The target is a signal peptidase I from an unclassified member of the Euryarchaeota, possibly a single domain of it. Enzymes of this family cut signal peptides from exported proteins.

Target sequence: MFPLARFRVVDDSMEPTLKPGDYVVVNRWAYRFRDPREGEVVLLRSPEGPRFLLKRVVNVVDREKVFVLGDNLERSRDSRHFGPVHRSAILGRVLLTAKP

The site is a patch of beta strands and neighboring loops, and the binder is a nanobody (VHH) of 118 residues.

Starting design: EVQLVESGGGLVQAGGSLRLSCAASGFTVRYSEMGWYRQAPGKQRVVVASITLGGSTNYPDSVKGRFTISRDNAKNTVYLQMNSLKPEDTAVYYCAKIPIYSKYPSHWGQGTQVTVSS

The two are predicted to dock like this:
Amino acid sequence: MFPLARFRVVDDSMEPTLKPGDYVVVNRWAYRFRDPREGEVVLLRSPEGPRFLLKRVVNVVDREKVFVLGDNLERSRDSRHFGPVHRSAILGRVLLTAKP
Amino acid sequence: EVQLVESGGGLVQAGGSLRLSCAASGFTVRYSEMGWYRQAPGKQRVVVASITLGGSTNYPDSVKGRFTISRDNAKNTVYLQMNSLKPEDTAVYYCAKIPIYSKYPSHWGQGTQVTVSS
């Protein structure tokens, strides 16, 4: 059994895919054996402060960096604002969503 | 892993229409900027349509009103509807993926020939 963690979605940056109050199940070992791919939703450490973000990988940059966006383009602060993020900031892959 | 495969090109008389298709794999067109480019013999490859993440479309004056880019997210496919075709539209047409961090396409299809006869 790989290590799973549950996180509550608190903002609207991933709407309509993830809504505030949803839960996500994150595989924290997803990237031990492979790199993130375009289209995957990830949990990552924000480069702008001590918080976690949920974003979608939309480009892979320079082998070690990814460009991430929120699915709610108008309300997401993401790589358009803080640039690509180093893959070491990616904590895991979102596997599934659960409603409360 | 990223692949773009164009289809729908061919020979058409002036005033006719064609619809080009671009089947994408290895990424999701919904979350990508996409473009159609064309290259006539001896000329530079130039953009003829683009679509942003937000769905806004852009066209040069030479094709505006005649060409329409669109996406079908369920099929992961991009289209170019070309109407009122002119002989000067004759070119190889290419589908392109444009990374958000760059203004230059990162991936191209192999192209499809469009020939417009008088």
């Amino acid at each position: 059994m790989f290590p799973l963690a549950r996180f509550r979605v608190v903002d609207d940056s991933m709407e309509p895919t993830l809504k505030p109050g949803d839960y996500v199940v994150v595989n924290r070992w997803a990237y031990r054996f492979r790199d993130p791919r375009e289209g995957e939703v990830v949990l990552l450490r924000s480069p702008e402060g001590p918080r976690f973000l949920l974003k979608r990988v939309v480009n892979v940059v320079d082998r070690e960096k990814v460009f991430v966006l929120g699915d709610n383009l108008e309300r997401s602060r993401d790589s358009r604002h803080f640039g690509p993020v180093h893959r070491s900031a990616i904590l895991g892959r979102v596997l599934l969503t659960a409603k409360p | 892993e990223v692949q773009l495969v164009e289809s729908g090109g061919g020979l058409v008389q002036a005033g006719g229409s064609l619809r080009l298709s671009c089947a994408a794999s290895g990424f999701t067109v919904r979350y990508s900027e996409m473009g159609w480019y064309r290259q006539a013999p001896g000329k530079q490859r130039v953009v003829v349509a683009s679509i942003t993440l937000g769905g806004s479309t852009n066209y040069p004056d030479s094709v505006k009103g005649r060409f329409t880019i669109s996406r079908d997210n369920a099929k992961n496919t991009v289209y170019l509807q070309m109407n009122s075709l002119k002989p000067e539209d004759t070119a190889v047409y290419y589908c392109a993926k444009i990374p958000i961090y760059s203004k230059y396409p990162s991936h191209w299809g192999q192209g499809t020939q469009v020939t417009v006869s008088s």

All structures and binding outcomes here are computational estimates, and none has been measured. Numbering runs sequentially along each chain and follows no antibody scheme.

Initially, binder Y31 in CDR1 lies against target R56 and D71 and hydrogen-bonds to the latter, while binder L53 in CDR2 rests on target L69. In CDR3, binder K97 forms a salt bridge with target E38, and binder I100 and Y101 sit on the strands. Each candidate edits the current lead, meaning the best binder so far.

## Candidate 1: L53Y + Y101W

Both edits enlarge a contact residue: L53 touches target L69, and Y101 touches target N59, V61 and F67. If the binder takes on this pair, its engagement with the target is predicted to be impaired. No reliable pose emerges, so crowding by the larger rings is only a guess.

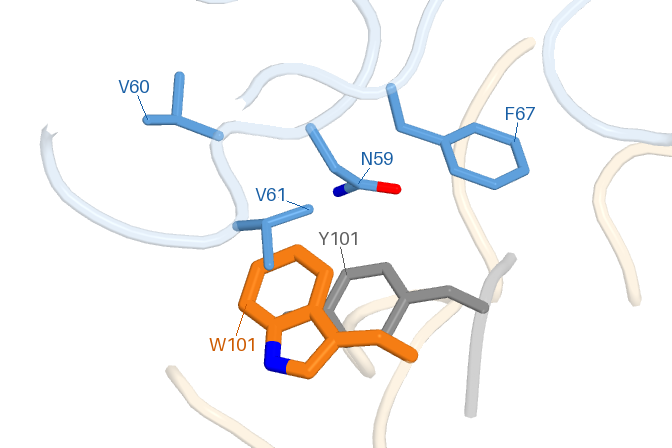
Close-up of Y101W, with the old side chain in gray, the new one in orange, and target N59, V60, V61 and F67 in blue. Throughout, dashed lines are the polar contacts of just the one model drawn; the description keeps to bonds found in a majority of the models.

## Candidate 2: L53R + Y101F

The leucine on target L69 becomes a charged arginine, and the tyrosine on target N59, V61 and F67 loses its hydroxyl. The predicted consequence is greatly weakened binding. The binder cannot be placed with confidence. A charge may be costly against a hydrophobic surface, but the two edits cannot be separated.

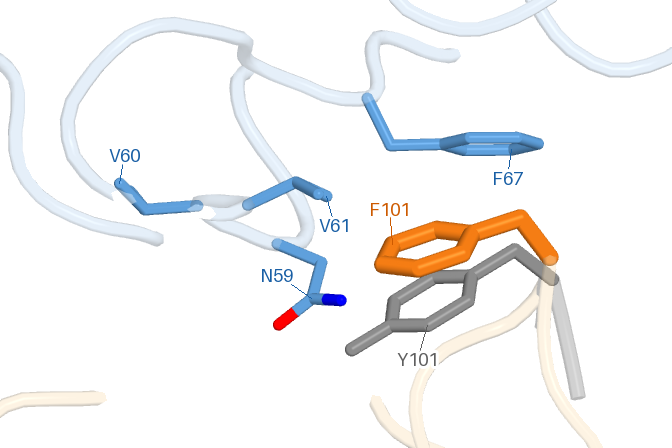
Y101F beside target N59, V60, V61 and F67.

## Candidate 3: P99G

Binder P99, in CDR3, only grazes target N59. With glycine evaluated in its place, the result is a looser predicted binder than the current lead. There is no dependable pose to inspect, though glycine may make the loop more flexible and costlier to order. The starting design remains the lead.

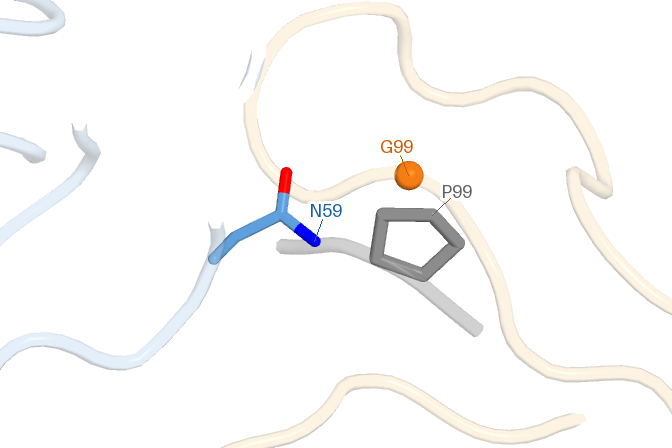
P99G beside target N59.

## Candidate 4: G54L + Y104R

Neither G54 in CDR2 nor Y104 in CDR3 touches the target consistently. When leucine and arginine are introduced there, predicted binding improves, and both edits are carried forward.

Binder L54 now rests on target L73, and its neighbor L53 gains contact with R80 in a target helix. Binder R104 finds no lasting partner. The new leucine pairing is the likelier explanation, although it is not tested alone.

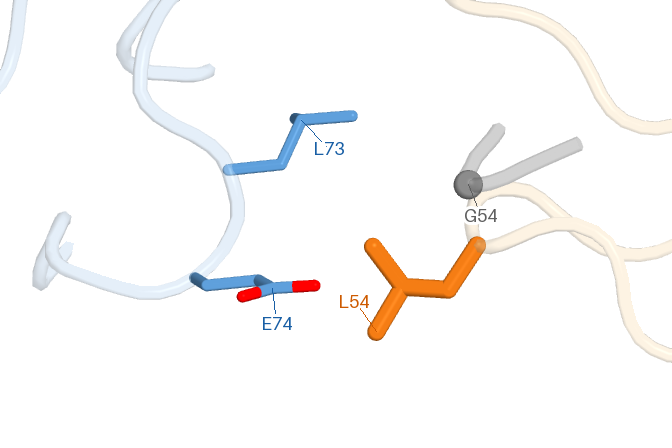
G54L with target L73 and E74.

## Candidate 5: Y31L

In the current lead, Y31 lies against target R56, V58 and D71 and hydrogen-bonds to that aspartate. What is modeled here is a leucine replacement, and it appears to enhance binding. The edit is kept.

Binder L31 settles against target V58, L69 and L73. Its branched, nonpolar side chain probably fits this hydrophobic cluster well enough to outweigh the lost hydrogen bond, which may be worth little where water competes for it.

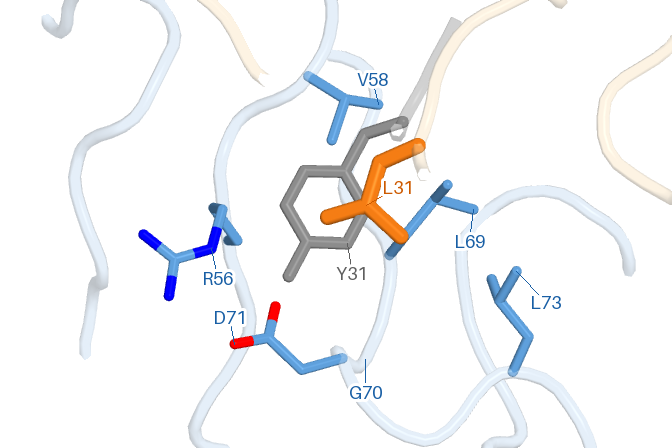
Y31L among target R56, V58, L69, D71 and L73.

## Candidate 6: R30S + I100V

Binder R30, in CDR1, hydrogen-bonds to the backbone of target D71. Binder I100 contacts target F67 and L69 and makes a backbone hydrogen bond to target N59. If both side chains are shortened, engagement is expected to suffer, so the lead stands.

S30 loses the hydrogen bond and merely brushes target L73. V100 keeps its backbone bond but trades target F67 and L69 for V58. Binder L31, L53 and Y101 also lose touch with target V58, L73 and N59, respectively, suggesting that the interface loosens beyond the edited positions.

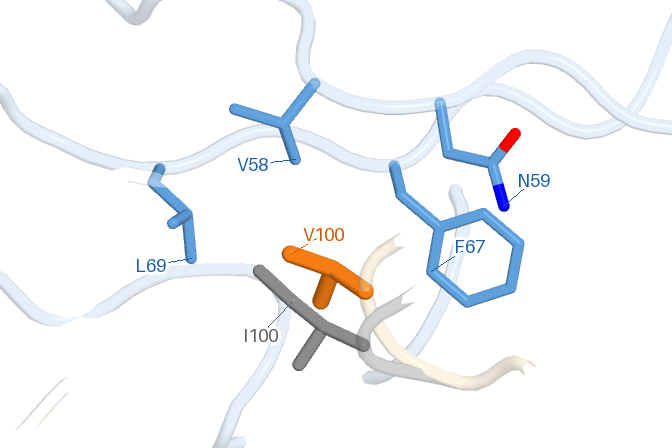
I100V with target V58, N59, F67 and L69.

## Candidate 7: L53R + H107Y

Binder L53 sits against target L69 and L73, while H107 in CDR3 just reaches target E38. The computed consequence of editing both is much weaker binding, with no trustworthy pose. Both candidates containing L53R fare very poorly, which suggests that arginine is ill suited to these target leucines, though each carries a second edit.

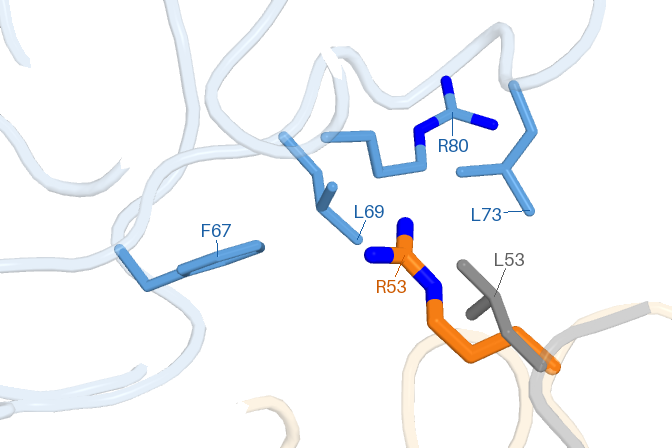
L53R overlaid on the current lead's pose, with target F67, L69, L73 and R80.

## Candidate 8: E33P + T52F + P99L

Binder E33 in CDR1 and T52 in CDR2 have no persistent target contact, and P99 skims target N59. Evaluated together, the edits give a tighter predicted binder than the current lead, and all three are retained.

Only L99 engages the target, lying against its N59. The longer side chain may fill space that proline leaves open. P33 and F52 could instead help by shaping the binder's loops, so the credit cannot be assigned.

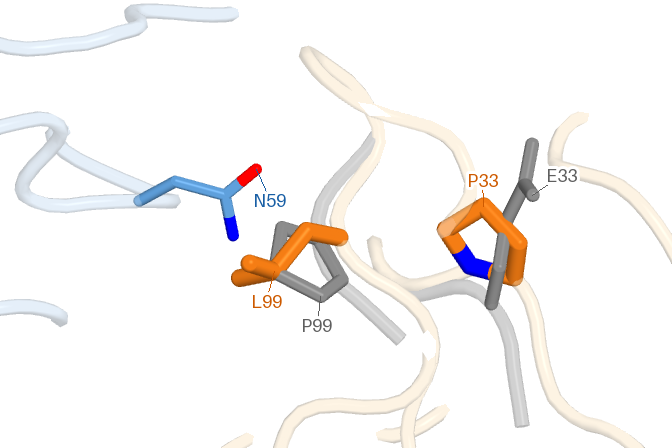
P99L and E33P, shown with target N59.

## Candidate 9: P33T + I100A

Binder P33 has no regular target partner, whereas I100 contacts target V58, F67 and L69 and makes its backbone bond to target N59. When threonine and alanine are introduced, modeled binding is severely weakened.

T33 still has no partner, and A100 retains only target F67. Alanine is probably too short to cover the hydrophobic strand surface, although losing the proline may also matter.

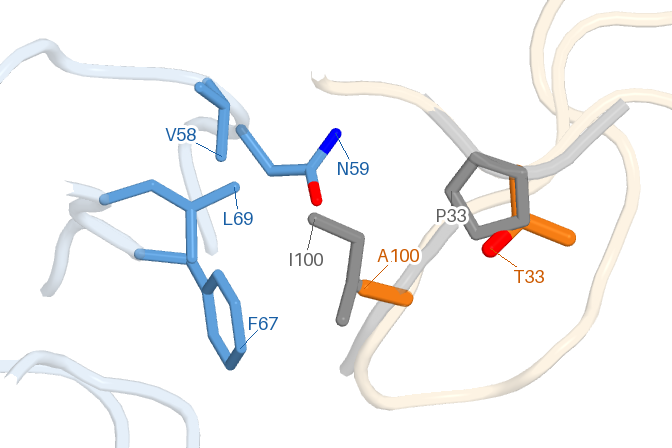
I100A and P33T with target V58, N59, F67 and L69.

## Candidate 10: I100T + Y101Q

Here I100, on target V58, N59, F67 and L69, changes together with Y101, now on target V61, F67 and P84. This more polar pair is modeled, and it appears to impair binding.

T100 holds only target F67, and Q101 keeps target F67 and P84 but loses V61. A new contact between binder F27 and target E38 does not make up the difference. The likely cost is poorer burial of nonpolar surface.

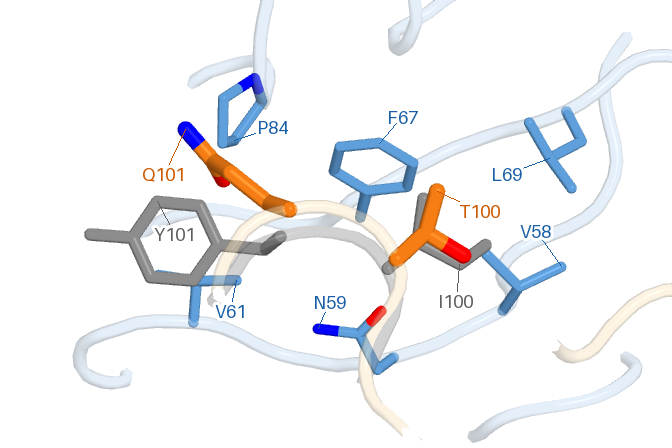
Y101Q and I100T with target V58, N59, V61, F67, L69 and P84.

## Candidate 11: K103R

Binder K103, in CDR3, makes no sustained contact with the target. If the binder takes on arginine here, its predicted engagement is preserved at about the same level. R103 finds no partner either, as is plausible for a charge-conserving swap outside the interface. The lead keeps its lysine.

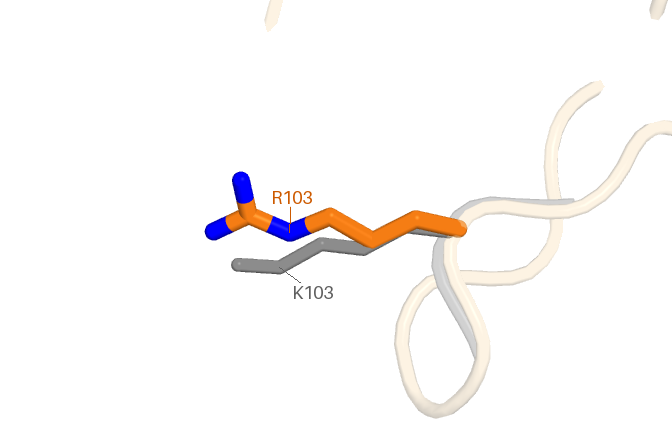
K103R, with no target residue near enough to draw.

## Candidate 12: S32Q + S102N

Two binder serines, in CDR1 and CDR3, lack stable target contacts and are replaced by amide-bearing residues. The predicted consequence is strengthened binding, and both edits join the lead.

Q32 hydrogen-bonds to target N59 and to the backbone of target V58, and binder I100 adds packing against that same asparagine. N102 remains unengaged. Glutamine plausibly reaches polar groups that serine cannot, though an indirect contribution from N102 is not excluded.

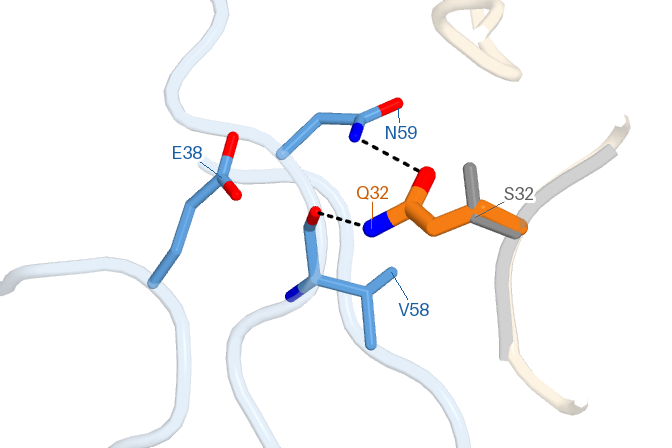
S32Q with target E38, V58 and N59.

## Candidate 13: I100V + Y101H

Binder I100 now covers target V58, N59, F67 and L69, and Y101 covers target N59, V61 and F67. With a smaller residue evaluated at each position, the candidate is a far looser predicted binder than the current lead. Its placement is too uncertain to read contacts from, but reduced hydrophobic coverage would fit the earlier losses here.

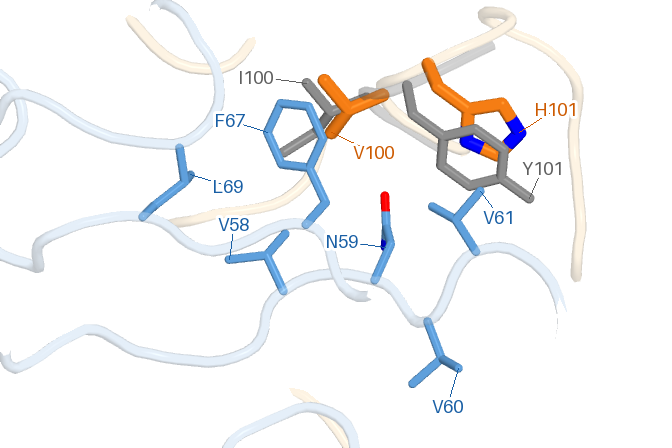
I100V and Y101H with target V58, N59, V61, F67 and L69.

## Candidate 14: L31Y + L54G

These edits restore two starting residues, replacing L31 on target V58, L69 and L73, and L54 on target L73. When they are introduced into the current lead, computed binding is sharply weakened.

Y31 returns to target R56, V58 and D71 and regains its hydrogen bond, while G54 scarcely reaches target L73. Binder I100 also loses target L69. As in candidate 5, covering the target's leucines seems more valuable than the tyrosine's polar contact.

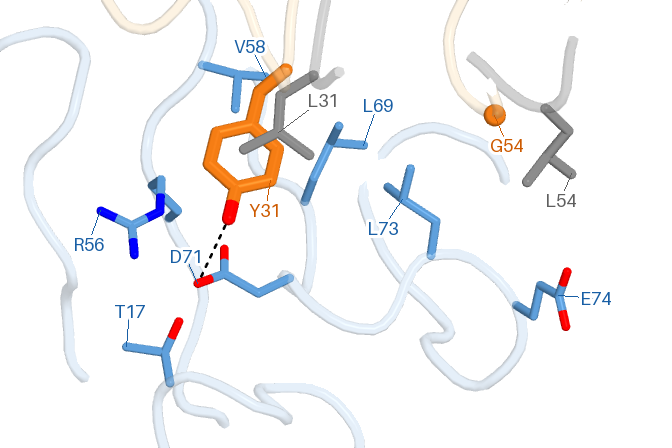
L31Y and L54G with target R56, V58, L69, D71 and L73.

## Candidate 15: Y101V

The ring of binder Y101 lies against target N59, V61 and F67. What is modeled is valine in its place, and it appears to impair binding.

V101 still touches target V61 and F67 and makes a backbone hydrogen bond to target N59, but binder I100 loses target L69. This single edit shows that position 101 matters in its own right, perhaps because tyrosine covers more surface and helps seat its neighbor.

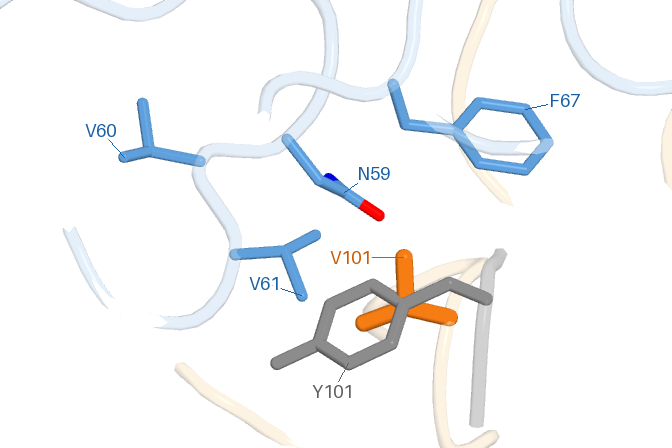
Y101V beside target N59, V60, V61 and F67.

## Candidate 16: L99F + I100Y

Binder L99 rests on target N59, and I100 spans target V58, N59, F67 and L69. If the binder takes on aromatic rings at both, its engagement is expected to be greatly impaired, and neither edit is kept.

F99 still touches target N59. Y100 keeps the backbone bond and target F67, but reaches target R80 while giving up V58 and L69. The ring probably fits the isoleucine's space poorly, although F99 may share the blame.

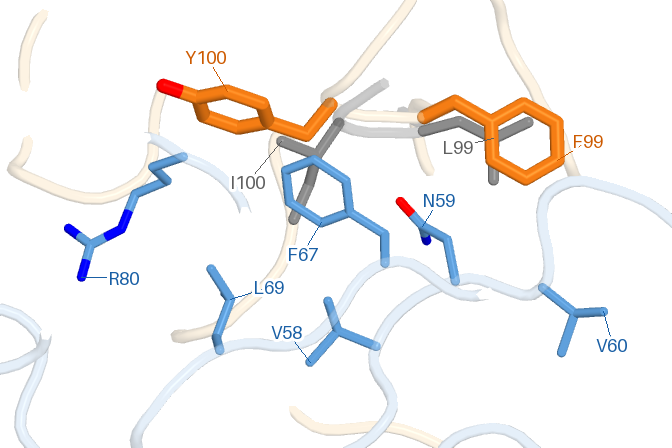
I100Y and L99F with target V58, N59, F67, L69 and R80.

## The resulting design

The best design overall is candidate 12, carrying Y31L + S32Q + E33P + T52F + G54L + P99L + S102N + Y104R. It is predicted to bind far better than the starting design, and its interface is modeled with confidence.

Final sequence: EVQLVESGGGLVQAGGSLRLSCAASGFTVRLQPMGWYRQAPGKQRVVVASIFLLGSTNYPDSVKGRFTISRDNAKNTVYLQMNSLKPEDTAVYYCAKILIYNKRPSHWGQGTQVTVSS

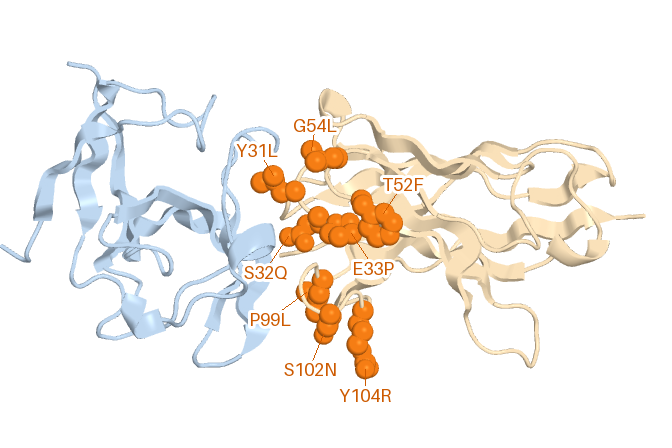
The whole final complex, with the target in pale blue, the binder in pale orange, and side chains that differ from the start as orange spheres.

The predictions favor a binder that covers target V58, F67, L69 and L73 with branched aliphatic side chains: leucines at binder positions 31, 53 and 54, and isoleucine at 100. Beside these, they favor tyrosine at 101, over target V61 and F67, and leucine at 99, against target N59. Of these choices, L31 and Y101 have support from single edits, while the rest are inferred from combinations.

Polar contacts surround this core. Binder R30 bonds to the backbone of target D71, Q32 to target N59 and the V58 backbone, and I100 makes a backbone bond to target N59. Binder K97 pairs with target E38, though no candidate tests that salt bridge.

The predictions argue against glycine at binder position 99, tyrosine at 31 and valine at 101. Less directly, they disfavor arginine or tyrosine at 53, smaller, polar or aromatic replacements at 100, and every other substitute tried at 101.